Side-chain replacements in a minibinder against a CENP-V/GFA domain-containing protein

The target is a CENP-V/GFA domain-containing protein from Pseudomonadota.

Target sequence: MVNSTEHVTGGCLCGAVRYKAEAFLKSAYYCHCKNCQKSSGQPAEIGVPIKAGTLEFTGEPPKFHSSSEYGERGFCPHCGSRLLWRPQNGENEWAISVNVGSLDNPEDVIPSAHIFVDRQLPWYRPDDSLPGRRSDEMEVVAAAWKKERLAES

Starting binder sequence: GSSSSSLKEAIKELRKMFAEFAQETNDIYDYFEAFFLAKIAAEEAKDKKDLIKLLRKYASKDGLKKVIDEFEAKVA

Every structure and binding outcome described here comes from computation rather than experiment.

Following Y29K and Y31M, the binder is predicted to bind the target far more weakly. Both positions lie in its second helix. Binder Tyr29 rests against target Ala113, Ile115, Pro131 and Arg133 and hydrogen bonds to the nearby backbone, while binder Tyr31 meets target Pro49, Trp94 and Ala95. The variant cannot be placed reliably, so losing two aromatic anchors is only a plausible explanation. The starting design remains the template, the best design so far on which each step builds.

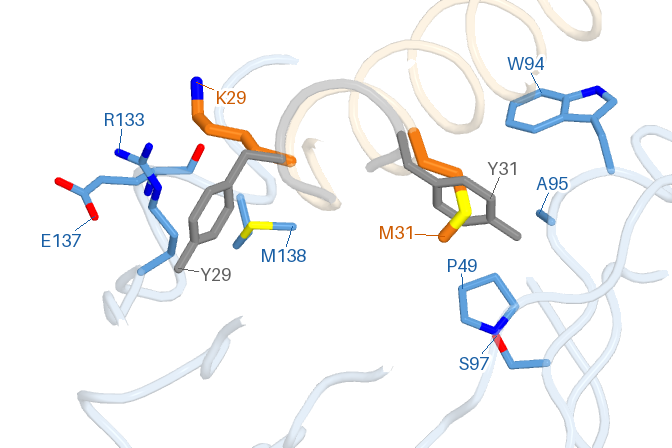
Y29K and Y31M near target Pro49, Trp94 and Arg133, with old side chains gray, new ones orange and target residues blue. The close-ups each come from a single predicted structure, whose polar contacts are dashed; the discussion ignores those that don't recur across predictions.

Swapped into the template, E24Q and F36Y leave predicted binding about the same. Binder residue 24, in the first helix, bonds to target Asn3 backbone to backbone, which glutamine does as readily as glutamate. In the second helix, the ring at 36 stays against target Tyr70, Val140 and Val141 and trades Phe116 for Ala144. Neither replacement is kept.

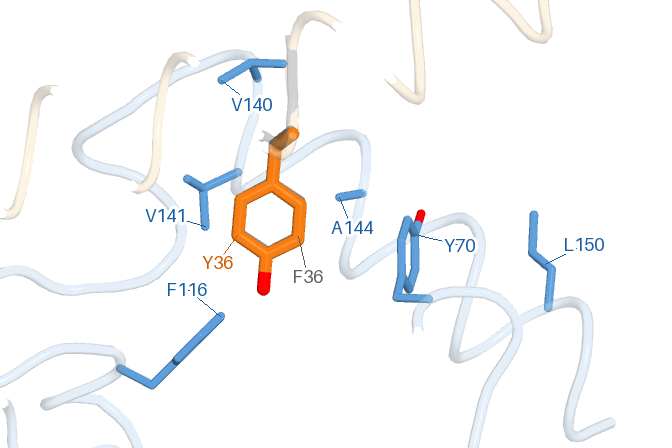
F36Y among target Tyr70, Phe116, Val140, Val141 and Ala144.

Here A19G and F32V raise predicted binding. Binder Phe32 lies against target Tyr29 and Ile115, whereas the smaller valine meets Ile115, Phe116 and Met138. Glycine at 19, in the first helix, nearly gives up contact with target Trp94, but the backbone of binder Arg15 gains a hydrogen bond to that residue. Less bulk may let both helices settle better, though the two effects cannot be separated. This variant becomes the template.

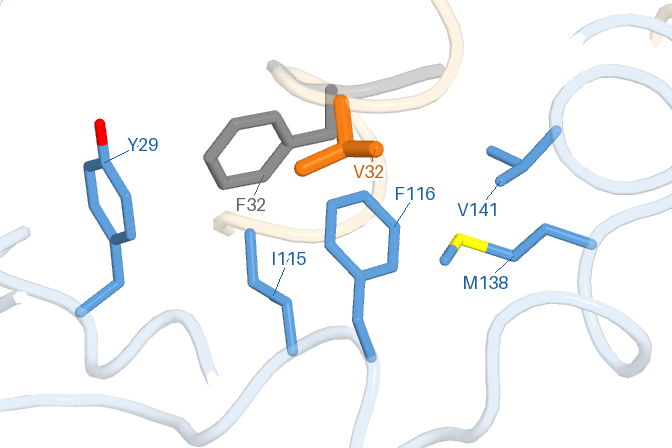
F32V beside target Tyr29, Ile115, Phe116 and Met138.

Following Q23D, Y29F and Y31R, the binder is expected to bind about as strongly as before. Binder Asp23 exchanges glutamine's hydrogen bonds to the target backbone for a salt bridge with target Lys51. Binder Phe29 keeps the ring contacts but loses tyrosine's hydrogen bonds, and binder Arg31 touches target Pro49 and bonds to the backbone of Trp94. Gains may offset losses, and the template is unchanged.

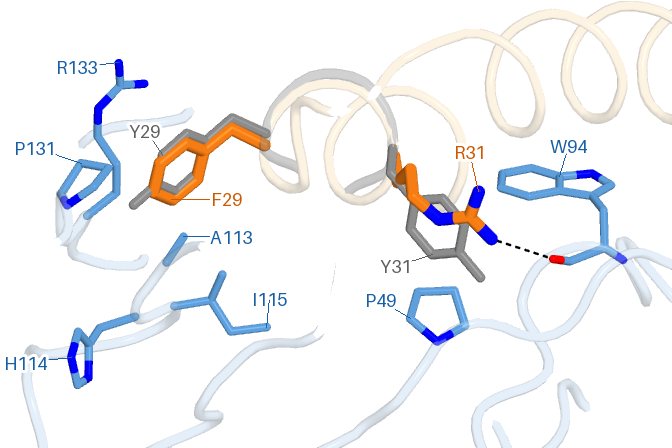
Y29F and Y31R with target Pro49, Trp94, Ile115 and Pro131.

Introduced into the template, Y31L, A38L and E43D make little difference to modelled binding. Leucine at 31 keeps target Trp94 but loses Pro49 and Ala95, while leucine at 38, further along the second helix, adds a Trp94 contact that may compensate. Binder Asp43 is still acidic and still near target Glu69, although no longer near Glu91. None of the three is carried forward.

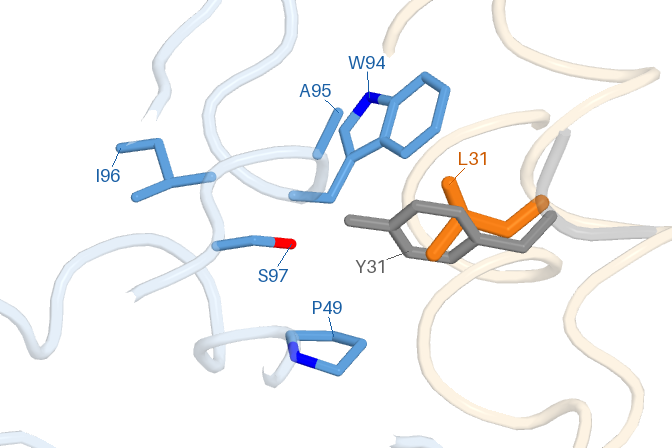
Y31L beside target Pro49, Trp94 and Ala95.

Here G19L and V32F lower predicted binding sharply. Binder Leu19 reaches target Ala52 and Trp94, and binder Phe32 returns to target Tyr29 at the expense of Phe116 and Met138. Meanwhile, binder Arg15 loses its salt bridge to target Glu91 and its backbone bond to Trp94. Added bulk at these two positions seems to disturb neighbouring interactions, even as it makes contacts of its own. The template keeps Gly19 and Val32.

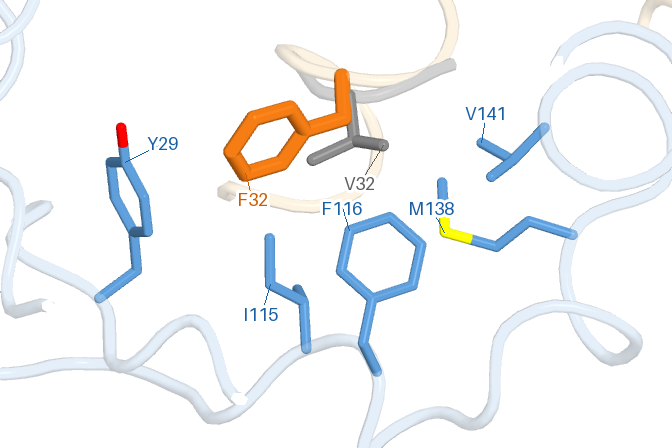
V32F among target Tyr29, Ile115, Phe116 and Met138.

Following I40V, computed binding is about as strong as before. This second-helix position faces a target helix, where isoleucine touches Val140, Ala143 and Ala144. Valine, one carbon smaller, loses Ala143 but keeps the other two, apparently at little cost. The template retains isoleucine.

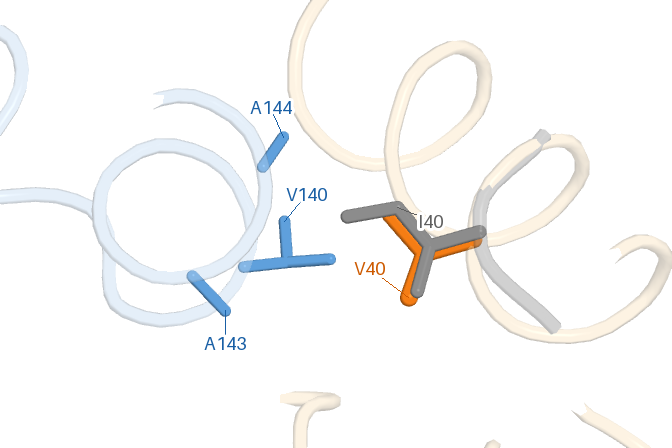
I40V facing target Val140, Ala143 and Ala144.

Swapped into the template, Y29R severely impairs predicted binding. The binder adopts a different pose, in which its Arg29 only grazes target Lys146 and makes none of tyrosine's contacts. A flexible, positive side chain probably suits neither the nonpolar surface of target Ala113, Ile115 and Pro131 nor the adjacent Arg133. This single replacement suggests that Y29K could account for much of the loss in the first step. It is discarded.

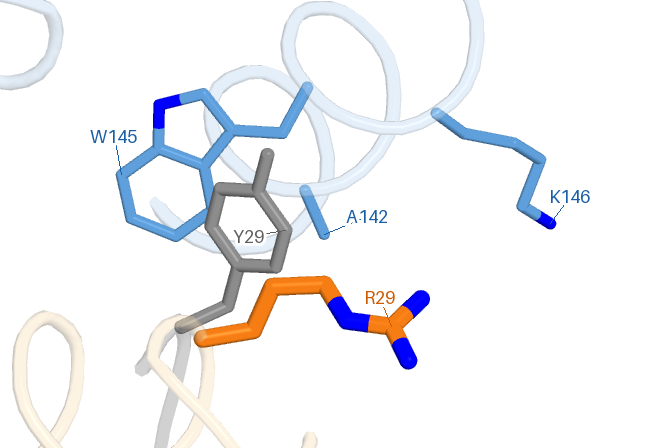
Y29R, with the old binder laid onto the new pose, near target Ala142, Trp145 and Lys146.

Here Q23K lowers modelled binding. Binder Gln23, in the first helix, touches target Phe24 and Ala52 and hydrogen bonds to the backbone of Ala52 and Trp94. Lysine keeps only the Phe24 contact. An amide can both donate and accept hydrogen bonds, whereas lysine only donates and brings a positive charge into the region of target Lys51, either of which may matter. Gln23 stays in the template.

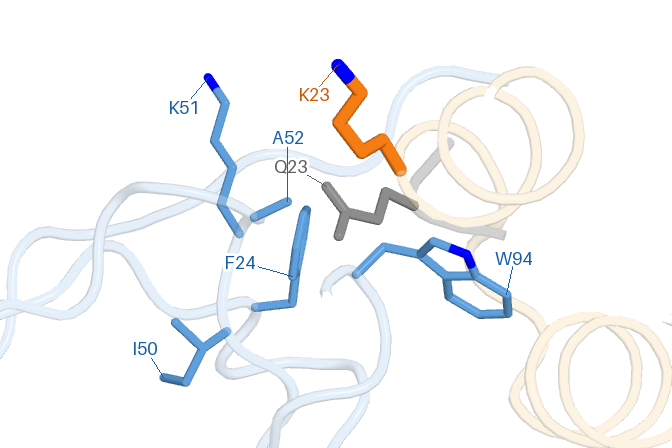
Q23K near target Phe24, Lys51, Ala52 and Trp94.

Following R15G and F36L, the binder is predicted to bind far more weakly. Glycine removes the side chain that pairs with target Glu91 and may loosen the binder's first helix. Leucine replaces a ring surrounded by target Tyr70, Phe116, Val140, Val141, Ala144 and Trp145. Either loss could be costly, but the variant has no dependable pose and neither replacement is tested alone. Both are dropped.

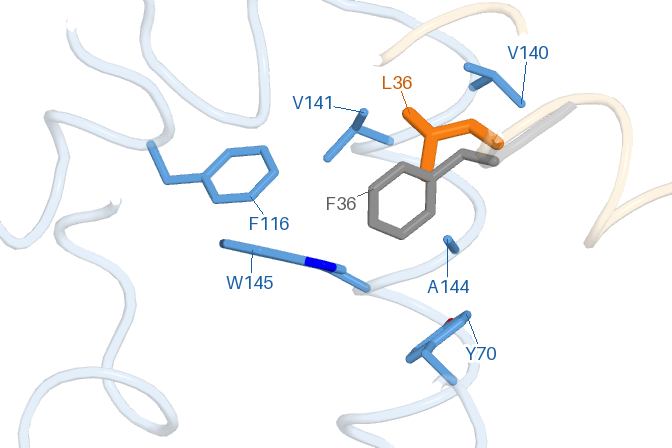
F36L, with the variant laid onto the earlier design's pose, among target Tyr70, Phe116, Val141 and Trp145.

Placed in the template, I40Y boosts predicted binding. Tyrosine meets the same target residues as isoleucine, Val140, Ala143 and Ala144, and its broad ring may cover their small side chains more fully. Elsewhere, binder Lys39 gains contact with target Glu69, and binder Arg15 exchanges its salt bridge with target Glu91 for a bond to the backbone of Gly90, so the benefit need not be wholly local. Tyr40 joins the template.

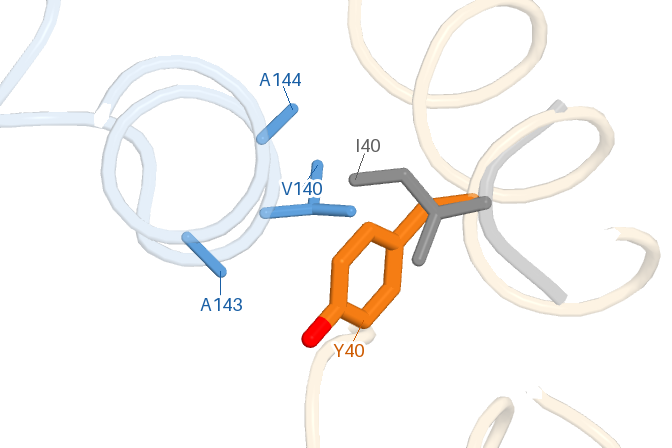
I40Y against target Val140, Ala143 and Ala144.

Here G19A, Y31R and V32F lower computed binding. Binder Arg31 keeps target Pro49 and Trp94 and bonds to the latter's backbone. The other two replacements restore the starting residues, and Phe32 again forgoes target Phe116 and Met138. Binder Arg15 and Gln23 both lose hydrogen bonds to target Trp94. This fits a preference for small residues at 19 and 32, although the arginine may share the blame. The template stands.

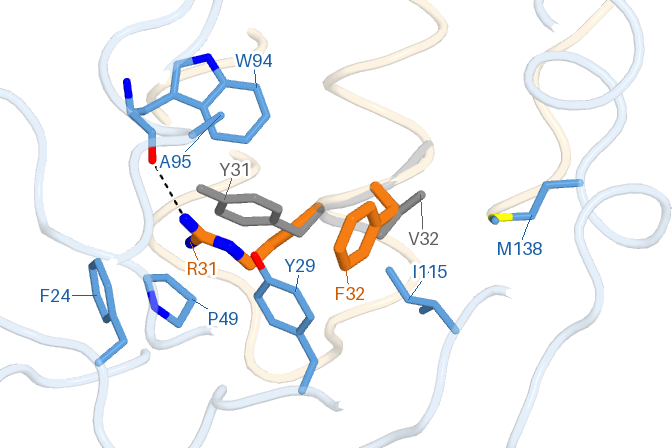
Y31R and V32F with target Tyr29, Pro49, Trp94 and Ile115.

Following F35G, the binder is expected to bind more weakly. Binder Phe35 projects from the second helix into a largely aromatic and nonpolar site formed by target Tyr70, Trp85, Pro87, Asn92, Trp94 and Ala95. Glycine preserves only the backbone hydrogen bond to Asn92. The vacated site is the likely cost, perhaps with a less stable helix, and Phe35 is retained.

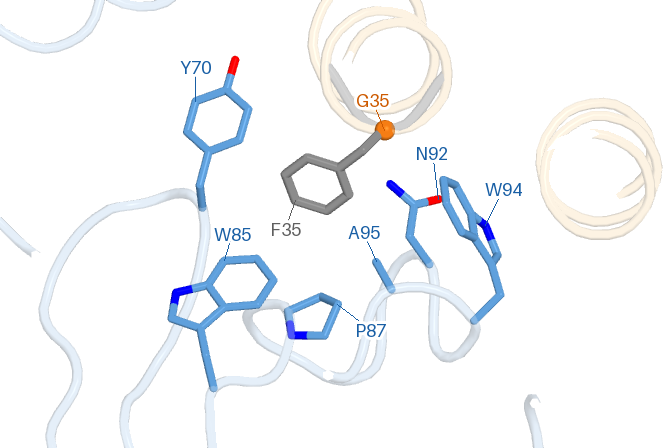
F35G among target Tyr70, Trp85, Pro87, Asn92 and Trp94.

Swapped into the template, Q23D and Y29F impair predicted binding. Both binder positions lose their hydrogen bonds to the target backbone, although the ring at 29 keeps its neighbours. The same pair is tolerated alongside Y31R on the earlier template, where binder Asp23 forms a salt bridge with target Lys51. Here it touches only target Phe24, which may help explain the difference. The pair is not kept.

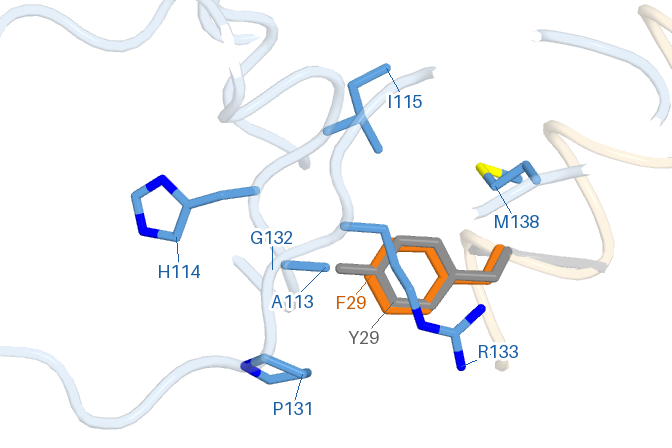
Y29F beside target Ala113, His114, Ile115, Pro131 and Arg133.

Here R15Q, N26M and Y29F raise predicted binding. In the loop between the binder's first two helices, Asn26 scarcely reaches target Asn3. Methionine lies across target Asn3, Phe24, Ser27 and Pro49, and its backbone bonds to Ser27. Binder Gln15 touches target Glu91 and Asn92 and bonds to the Asn92 backbone. Binder Phe29 again keeps the ring contacts without the hydrogen bonds, so those bonds appear dispensable in this setting. The new loop contacts are a plausible source of the gain, but no replacement is isolated. All three enter the template.

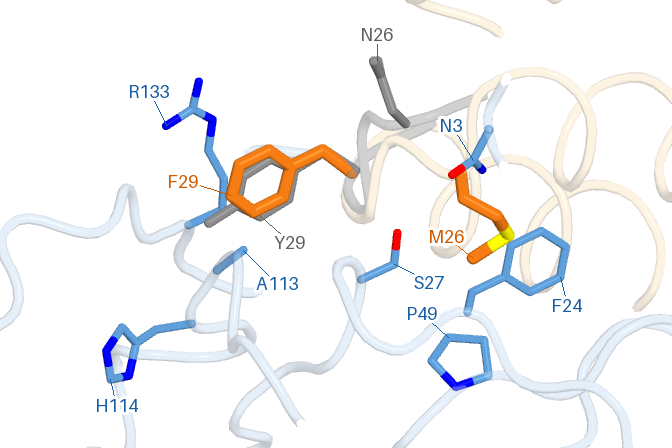
Y29F and N26M with target Asn3, Phe24, Ser27, Pro49, Ala113 and Arg133.

Following Y40N, modelled binding is about as strong as before. Asparagine leaves target Val140, Ala143 and Ala144 and hydrogen bonds to target Tyr70 instead, while binder Tyr58 loses target Glu139 and Val140. The polar bond may compensate, but the contacts do not fully explain why these losses cost so little. The template keeps Tyr40.

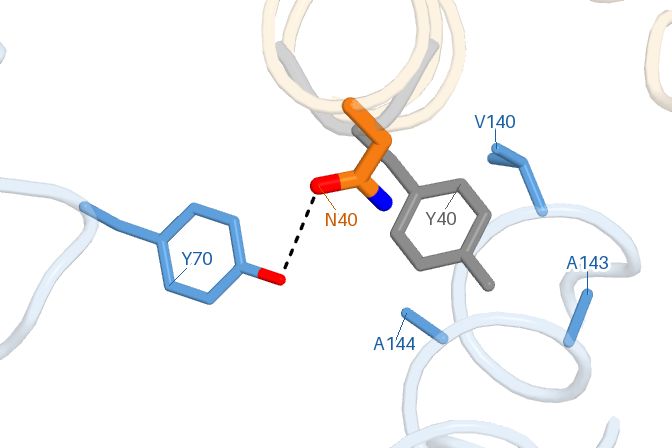
Y40N near target Tyr70, Val140, Ala143 and Ala144.

Introduced into the template, Q23M, Y31G and Y40W greatly impair predicted binding. Binder Met23 touches target Phe24, Lys51, Ala52 and Trp94 but lacks glutamine's hydrogen bonds. Binder Gly31 loses target Pro49, Ala95 and Ser97 and only brushes Trp94, and binder Trp40 loses target Val140. Binder Met26 also comes away from target Phe24 and Ser27. Removing the side chain at 31 may undermine this whole region, though all three replacements could contribute. None is kept.

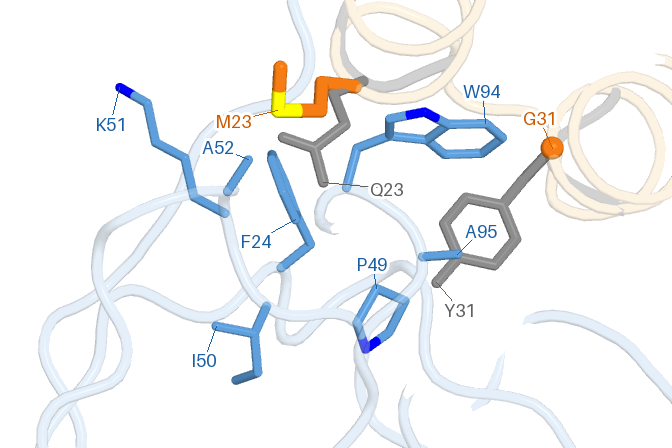
Q23M and Y31G near target Phe24, Pro49, Lys51, Ala52 and Trp94.

The best design overall carries R15Q, A19G, N26M, Y29F, F32V and I40Y. It is predicted to bind far more strongly than the starting design, and its interface is modelled with confidence.

Final binder sequence: GSSSSSLKEAIKELQKMFGEFAQETMDIFDYVEAFFLAKYAAEEAKDKKDLIKLLRKYASKDGLKKVIDEFEAKVA

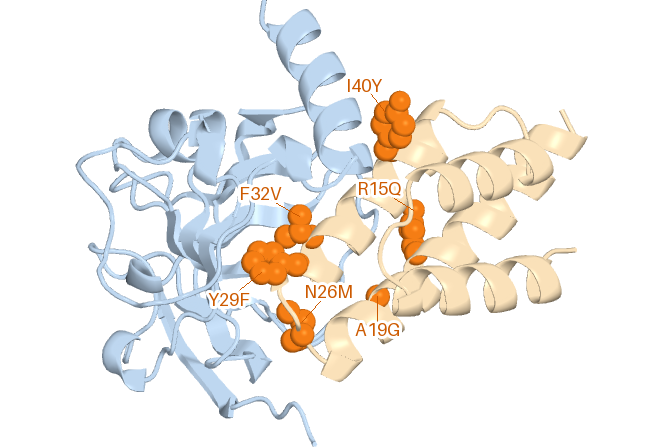
The whole final complex, with the target pale blue, the binder pale orange and side chains that differ from the start as orange spheres.

The predictions favor an interface carried by aromatic residues on the binder's second helix. Position 29 takes phenylalanine or tyrosine against target Ala113, Ile115 and Pro131. Position 35 needs its ring among target Tyr70, Trp85 and Trp94, and position 36 accepts phenylalanine or tyrosine beside target Tyr70 and Val141. Tyrosine suits position 31, although leucine and arginine are tolerated in some combinations. Position 40 is more permissive: tyrosine improves on isoleucine, yet asparagine does about as well as tyrosine in the final design.

Around this core, the predictions favor binder Gly19 paired with Val32, glutamine at 23 to bond with the target backbone, and binder Gln15 together with Met26, which reaches target Phe24 and Pro49. They disfavor a positive charge at 29, lysine at 23, added bulk at 19 and 32 together, and glycine at 35. Combinations that put glycine or methionine at 31, or glycine at 15 with leucine at 36, are also predicted to bind much more weakly.